The binder, a nanobody, covers a patch made almost entirely of loops on a GIY-YIG nuclease family protein from the Pseudomonas aeruginosa group. The patch mixes phenylalanine, isoleucine and proline side chains with polar and positively charged ones.

Target sequence: MNYGFIYCLENRAFPGIYKVGMTERSPSTRCDELSSSTSIPHPFEILFYMEVESARTVEAMAFSLFDAVRVNASREFFKLDPIELYESLKQYAMTDYVSPDFLLMQHRKVDEVSA

Starting nanobody: EVQLVESGGGLVQPGGSLTLSCAASGFISNVIVNAWYRQAPGKKRELVAGIQSDGDTYYMDSVKGRFTISRDNAKNSVYLQMNSLRAEDTAVYYCATHYIEDDELGAVWGQGTLVTVSS

Predicted complex (target, then binder):
């Protein structure tokens, strides 16, 4: 089995811009590595991640679906709505984690639709 | 090697105004945001304002409505207009350019300019 994780990271230095990637290791470890390898004073924080059976395939599909909102021809940075990303991928998730901030985003989105 | 140089800091009374400038010595490719940070004595450096490559701006809550970030690409310069200054705005202000190189985040930092808001 070729299990892995798809993750969506945020950084307060770049509101509205998210790093989307995959890892076959812990998403928390990957997030810490990315945070320590930059000179940016704010760390990356996990918005959500999903355990999936074929992480490379799911990552490629996410990149294809959101290609139009890629930042400056980067491979893994997108100016997107993370709720749309989550909803487009959740059918592939065996398990998931969502952060408290993401739960608040989801709650506000439901309220806006109901208004 | 590209350098960022801040100017415009100084001593100002509460309620006063200052304009900070940040001039880049050259071109940086794949910029995602130009930002101003500040660091008060004994505090961590914190984001104040940013302007993204598409022109979108954002501000920390405590400066919204008082500070305005802008960019002049022809002059390779970024500005921070600071109005209605308060004592808690006293800090060294740094400009930064955040960019992507080989899908890694990079940054260029200025050396900082001191803003003191005092009676």
């Amino acid at each position: 089995m070729n299990y892995g994780f798809i993750y969506c990271l945020e950084n307060r230095a770049f509101p509205g811009i998210y790093k989307v990637g995959m890892t076959e290791r812990s998403p928390s470890t990957r997030c810490d590595e990315l945070s320590s390898s930059t000179s940016i004073p704010h760390p990356f924080e996990i918005l959500f991640y999903m355990e999936v059976e074929s992480a490379r395939t799911v990552e490629a599909m996410a990149f294809s679906l959101f290609d139009a909102v890629r930042v400056n021809a980067s491979r893994e940075f997108f100016k997107l709505d993370p709720i749309e990303l989550y909803e487009s991928l959740k059918q592939y998730a065996m398990t998931d984690y969502v952060s408290p901030d993401f739960l608040l985003m989801q709650h506000r989105k439901v309220d806006e639709v109901s208004a | 090697e590209v350098q960022l140089v801040e100017s415009g800091g100084g001593l100002v009374q509460p309620g006063g105004s200052l304009t900070l400038s940040c001039a880049a010595s050259g071109f940086i490719s794949n910029v995602i945001v130009n930002a101003w940070y500040r660091q008060a004595p004994g505090k961590k450096r914190e984001l104040v304002a940013g302007i993204q490559s598409d022109g979108d701006t954002y501000y920390m809550d405590s400066v919204k409505g008082r500070f305005t970030i802008s960019r002049d690409n022809a002059k390779n310069s970024v500005y921070l207009q600071m109005n209605s200054l308060r004592a808690e705005d006293t800090a060294v202000y740094y400009c930064a350019t955040h960019y992507i190189e080989d899908d890694e985040l990079g940054a260029v930092w200025g050396q900082g300019t001191l803003v003191t808001v005092s009676s």

All structures, and all judgments of stronger, weaker or unchanged binding, are computed rather than measured. Numbering runs sequentially along each chain, without an antibody scheme. Substitutions are always in the binder, and each variant is built on and compared with the best design so far.

## Variant 1

Problem: Does Asp103→Trp/Glu104→Ser/Leu105→Tyr improve or worsen binding?

Solution: It is predicted to worsen it greatly. In CDR3, Trp103 still touches target Arg75 but loses the hydrogen bond to its backbone. Tyr105 keeps target Ile40 and Phe44 while losing Phe14 and Phe77, suggesting a poorer hydrophobic fit. Position 104 makes little contact either way.

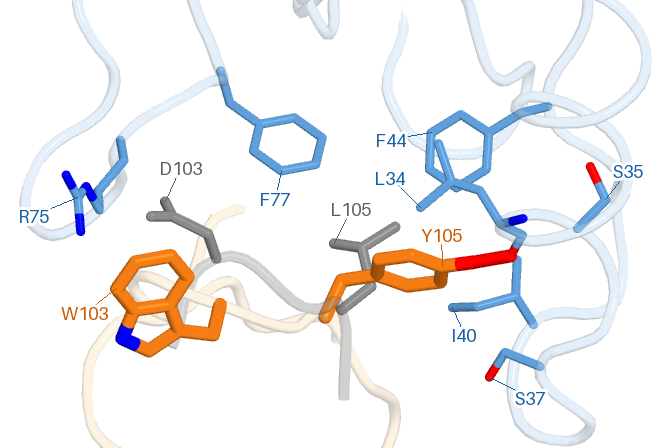
Leu105→Tyr/Asp103→Trp near target Ile40, Phe44 and Arg75, with old side chains gray, new ones orange and target residues blue. Here and below, any dashes link polar atoms that lie close in one sampled model; some don't hold up in repeat predictions, and the text doesn't count them.

## Variant 2

Problem: Is Gln52→Lys/Asp56→Gln/His98→Met an improvement or a regression?

Solution: A predicted regression. CDR2 loses both Gln52's hydrogen bond and Asp56's salt bridge to target Lys79, and the added positive charge probably suits that lysine poorly. In CDR3, Met98 trades target Phe14 for Ala13.

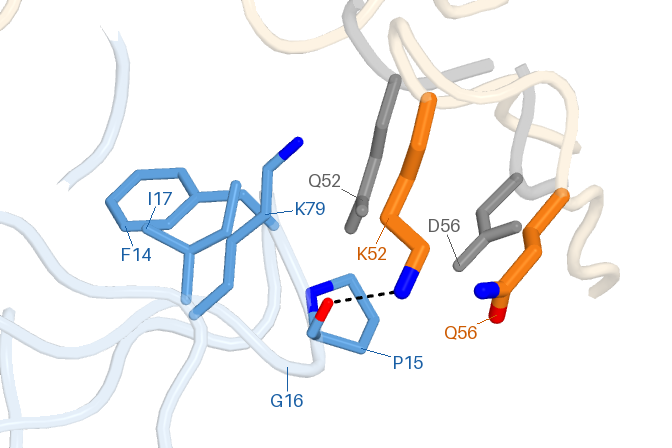
Gln52→Lys/Asp56→Gln beside target Pro15, Ile17 and Lys79.

## Variant 3

Problem: Is binding lower or higher after Ile32→Leu/His98→Phe/Ala107→Gly?

Solution: Higher, as modelled, and all three substitutions carry forward. Leu32 in CDR1 keeps target Phe14 and Val71 and adds Ile17. In CDR3, Phe98 keeps target Ile40 and exchanges Phe14 for Ala13 and Pro41, while Gly107 only grazes the surface. Broader nonpolar packing may explain the shared gain.

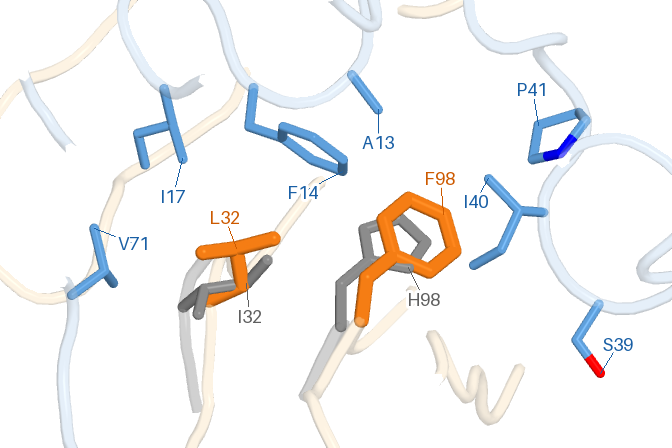
Ile32→Leu/His98→Phe among target Phe14, Ile17, Ile40 and Pro41.

## Variant 4

Problem: Does Val31→His/Leu105→Tyr/Gly107→Ile improve or worsen binding?

Solution: Computed binding is much worse. His31 in CDR1 preserves the backbone hydrogen bond to target Asn72. Tyr105 loses target Phe77, however, and the binder's framework Trp109 loses its hydrogen bond to the backbone of target Ser39. Extra bulk at 105 and 107 may unseat CDR3.

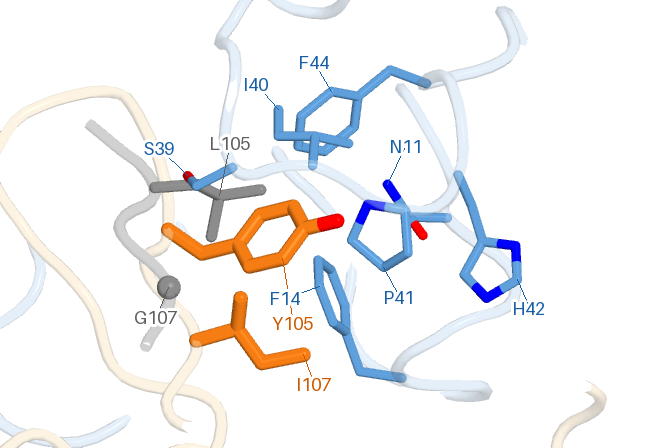
Leu105→Tyr/Gly107→Ile near target Phe14, Ser39 and Phe44.

## Variant 5

Problem: Is Asp103→His/Leu105→Asn/Gly107→His an advance or a setback?

Solution: A large predicted setback. The nanobody cannot be placed reliably, so its new contacts are unknown. Asp103 had hydrogen-bonded to the backbone of target Arg75 and Glu76, and Leu105 lay among hydrophobic side chains that probably suit polar asparagine poorly.

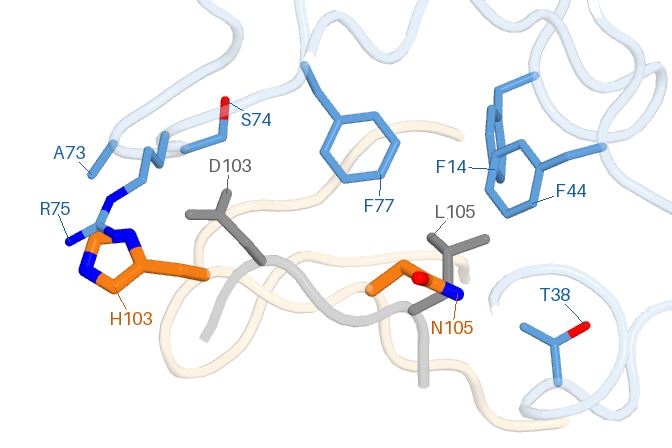
Leu105→Asn/Asp103→His with target Phe14, Phe44 and Arg75.

## Variant 6

Problem: Is binding lower or higher after Asn30→Leu/Asp54→Glu/Gly106→Tyr?

Solution: It is predicted to be lower. Leu30 in CDR1 gains packing against target Asn72 and Ala73, but Glu54 in CDR2 loses the salt bridge to target Lys79. The charge is unchanged, so side-chain length may matter here. Tyr106 in CDR3 adds little contact.

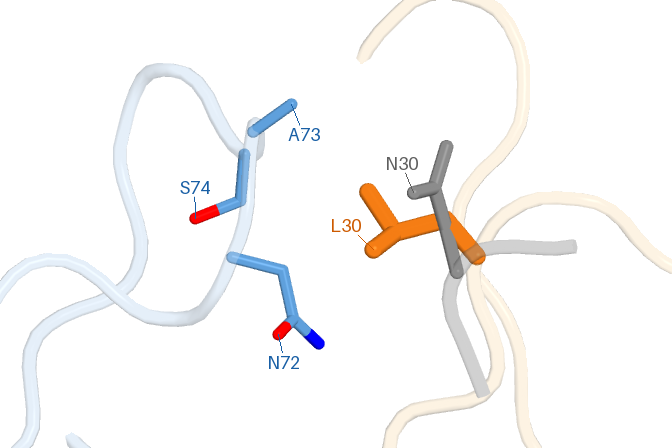
Asn30→Leu beside target Asn72, Ala73 and Ser74.

## Variant 7

Problem: Does Asp54→Lys/Leu105→Asp help or harm binding?

Solution: It severely harms predicted binding, and no dependable arrangement of the complex emerges. Plausibly, Lys54 repels target Lys79, which aspartate attracted, while Asp105 brings a charge to the hydrophobic site leucine occupied.

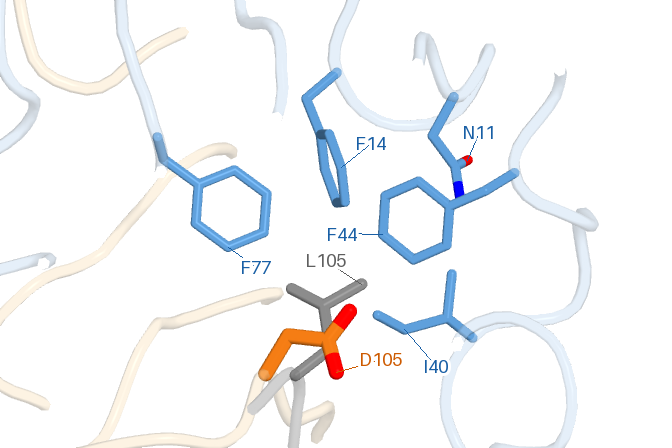
Leu105→Asp with target Phe14, Ile40, Phe44 and Phe77.

## Variant 8

Problem: Is Leu32→Asn/Phe98→Gly an improvement or a regression?

Solution: A large computed regression. Asn32 gains a hydrogen bond to target Asn72 but loses Ile17 and Val71. Gly98 gives up the ring that covered target Ala13, Ile40 and Pro41. New contacts elsewhere in CDR3 apparently cannot replace this nonpolar packing.

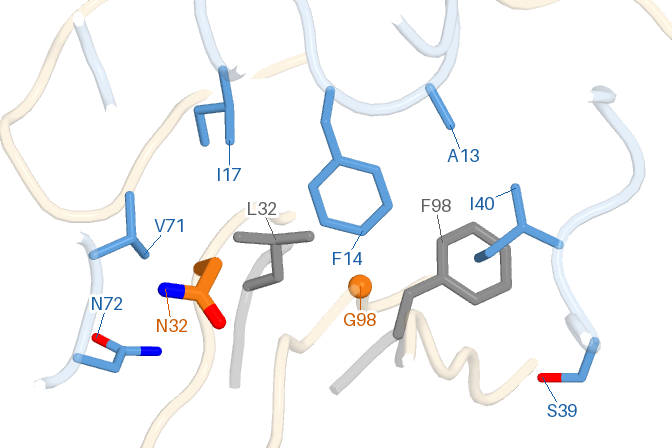
Leu32→Asn/Phe98→Gly near target Phe14, Ile40, Val71 and Asn72.

## Variant 9

Problem: Is binding weaker or stronger after Tyr58→Trp/Leu105→Met/Gly106→Val?

Solution: Weaker, as modelled. Trp58 in CDR2 stays against target Pro15 but loses the hydrogen bond to the Ala13 backbone. Met105 touches the same residues as leucine, and Val106 remains peripheral. The contacts leave the cause uncertain.

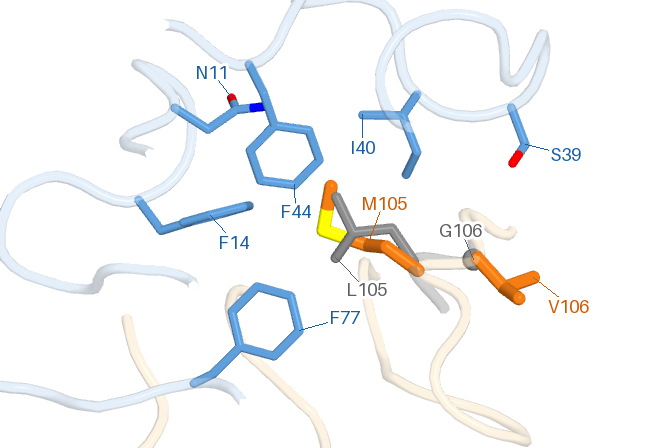
Leu105→Met/Gly106→Val near target Phe14, Ile40 and Phe77.

## Variant 10

Problem: Does Ile100→Leu/Gly106→Gln/Gly107→Asn improve or worsen binding?

Solution: It is expected to worsen it. Leu100 in CDR3 retains target Ser74 and Phe77, and Gln106 makes no lasting contact. Asn107 hydrogen-bonds to the backbone of target Ser39, but binder Trp109 loses its own bond there, so the new interaction may simply displace an old one.

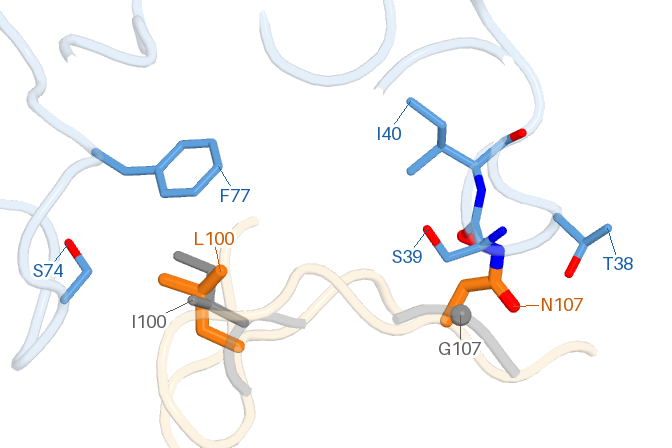
Ile100→Leu/Gly107→Asn beside target Ser39, Ser74 and Phe77.

## Variant 11

Problem: Is Tyr58→Phe/Phe98→Leu an improvement or a regression?

Solution: Neither; it is predicted to perform on par and is not kept. Phe58 lacks the hydroxyl that bonded to target Ala13 but still rests on Pro15. Leu98 holds target Ile40 while losing Ala13 and Pro41. The lost contacts seem dispensable in this pairing.

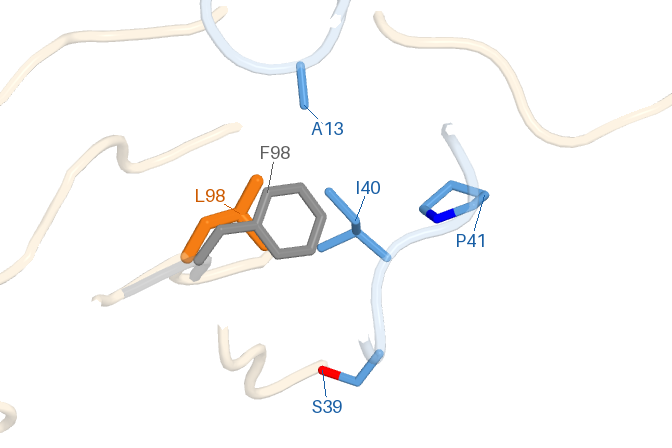
Phe98→Leu near target Ala13, Ile40 and Pro41.

## Variant 12

Problem: Is binding lower or higher after Gln52→Leu/Glu101→Asp/Gly106→Glu?

Solution: Computed binding is higher, and all three are kept. Leu52 gives up hydrogen bonds to target Pro15 and Lys79 and nestles against Phe14, Pro15 and Ile17. In CDR3, Asp101 has no stable partner and Glu106 only brushes the target. Hydrophobic packing at 52 is a plausible explanation, though that substitution is not tested alone.

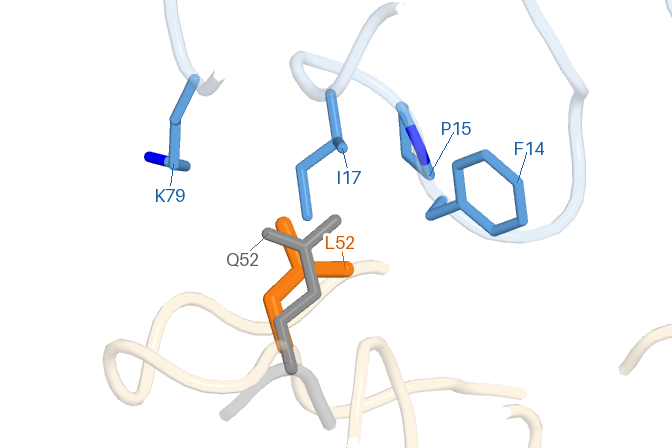
Gln52→Leu among target Phe14, Pro15, Ile17 and Lys79.

## Variant 13

Problem: Does Ser53→Asn/Asp56→Ala/Tyr58→Phe improve or worsen binding?

Solution: It worsens predicted binding. Within CDR2, Asn53 makes only glancing contacts, Ala56 loses the salt bridge to target Lys79, and Phe58 loses target Ala13. Since Phe58 is tolerated in variant 11, the missing salt bridge is the likelier cause.

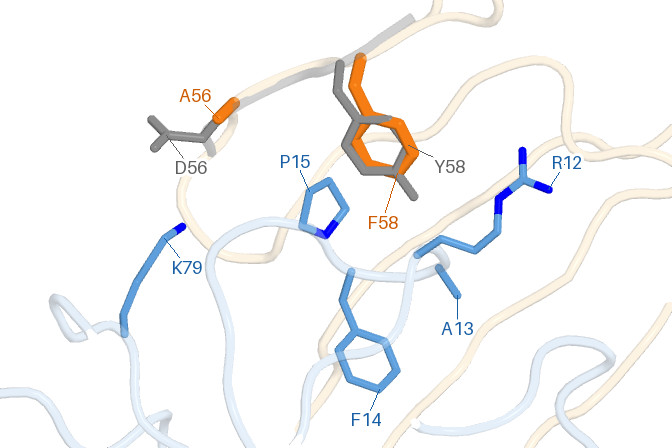
Tyr58→Phe/Asp56→Ala near target Ala13, Pro15 and Lys79.

## Variant 14

Problem: Is Asn30→Phe/Leu52→Met/Asp54→Tyr an advance or a setback?

Solution: A modelled setback. Phe30 leans on target Asn72, and Met52 loses target Pro15. Tyr54 touches target Ile17 and Lys79 and hydrogen-bonds to the Pro15 backbone, which may not repay the loss of aspartate's salt bridge.

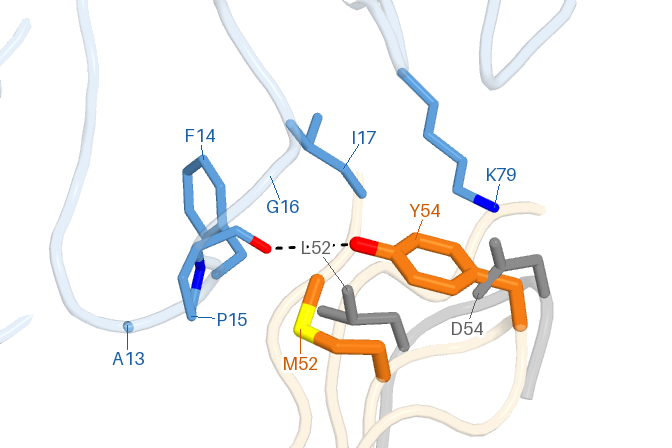
Leu52→Met/Asp54→Tyr beside target Pro15, Ile17 and Lys79.

## Variant 15

Problem: Is binding lower or higher after Val33→Ala/Ile100→Val?

Solution: It is predicted to be higher, and both carry forward. Ala33 in CDR1 largely withdraws from target Phe14, Val100 keeps target Phe77, and binder Leu52 loses target Pro15. Smaller side chains might let the loops settle, but the contacts do not explain the gain.

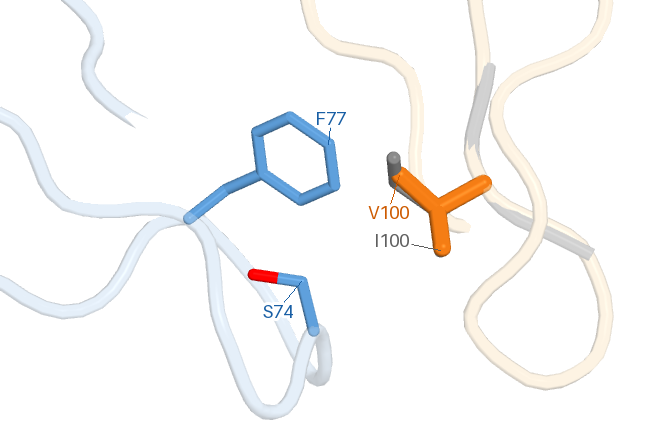
Ile100→Val beside target Ser74 and Phe77.

## Variant 16

Problem: Does Asp54→Ile/Gly107→His improve or worsen binding?

Solution: Modelled binding worsens sharply. Ile54 still touches target Lys79 but cannot pair with its charge. His107 lies against target Ser39 and Ile40, losing the backbone hydrogen bond that Gly107 now makes to Ser39. Either loss could contribute.

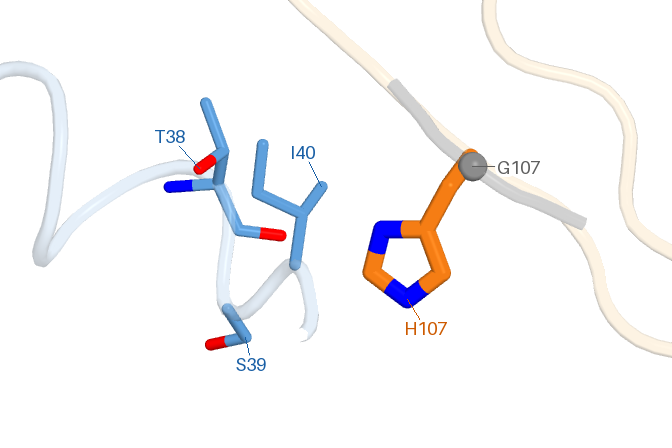
Gly107→His near target Thr38, Ser39 and Ile40.

## Variant 17

Problem: Is Tyr58→Phe/Gly107→Ile an improvement or a regression?

Solution: A large predicted regression. Phe58 again loses the hydrogen bond to target Ala13. Ile107 forfeits the backbone bond to target Ser39 and contacts Ile40, which binder Phe98 no longer reaches. Given variant 11, crowding at 107 is the more probable cause.

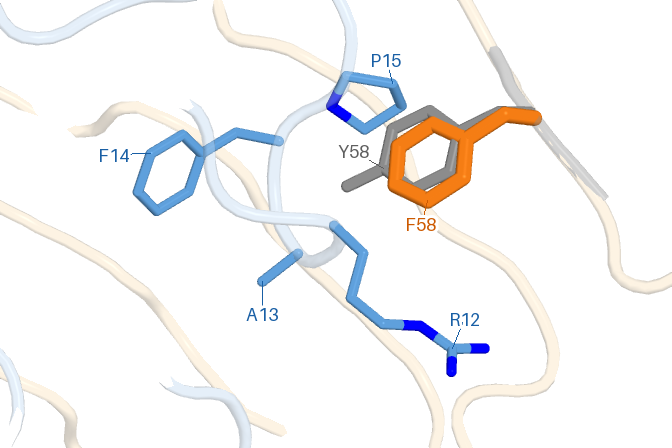
Tyr58→Phe beside target Ala13, Phe14 and Pro15.

## What this target wants

The best design overall is variant 15, predicted to bind far better than the start. It carries Ile32→Leu/Val33→Ala/Gln52→Leu/His98→Phe/Ile100→Val/Glu101→Asp/Gly106→Glu/Ala107→Gly.

Final sequence: EVQLVESGGGLVQPGGSLTLSCAASGFISNVLANAWYRQAPGKKRELVAGILSDGDTYYMDSVKGRFTISRDNAKNSVYLQMNSLRAEDTAVYYCATFYVDDDELEGVWGQGTLVTVSS

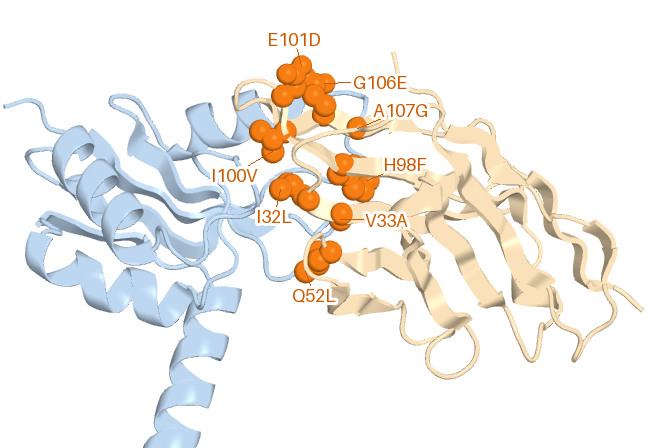
The final complex, with the target pale blue, the binder pale orange and side chains that differ from the start as orange spheres.

The predictions favor nonpolar cover for the target surface around Phe14, Ile17, Ile40 and Phe77. On the binder, that means leucines at 32, 52 and 105, phenylalanine or perhaps leucine at 98, and a compact valine at 100. Framework Tyr37 and Trp109 extend this cover over target Pro41.

Around that core, they favor binder Asp54 and Asp56 as salt-bridge partners for target Lys79, tyrosine or phenylalanine at 58 against target Pro15, and glycine at 107, whose backbone bonds to target Ser39.

Because the substitutions come in groups, these preferences are inferences. The predictions consistently disfavor variants that replace either CDR2 aspartate, exchange Leu105 for a polar, charged or larger side chain, or put a bulky residue at 107.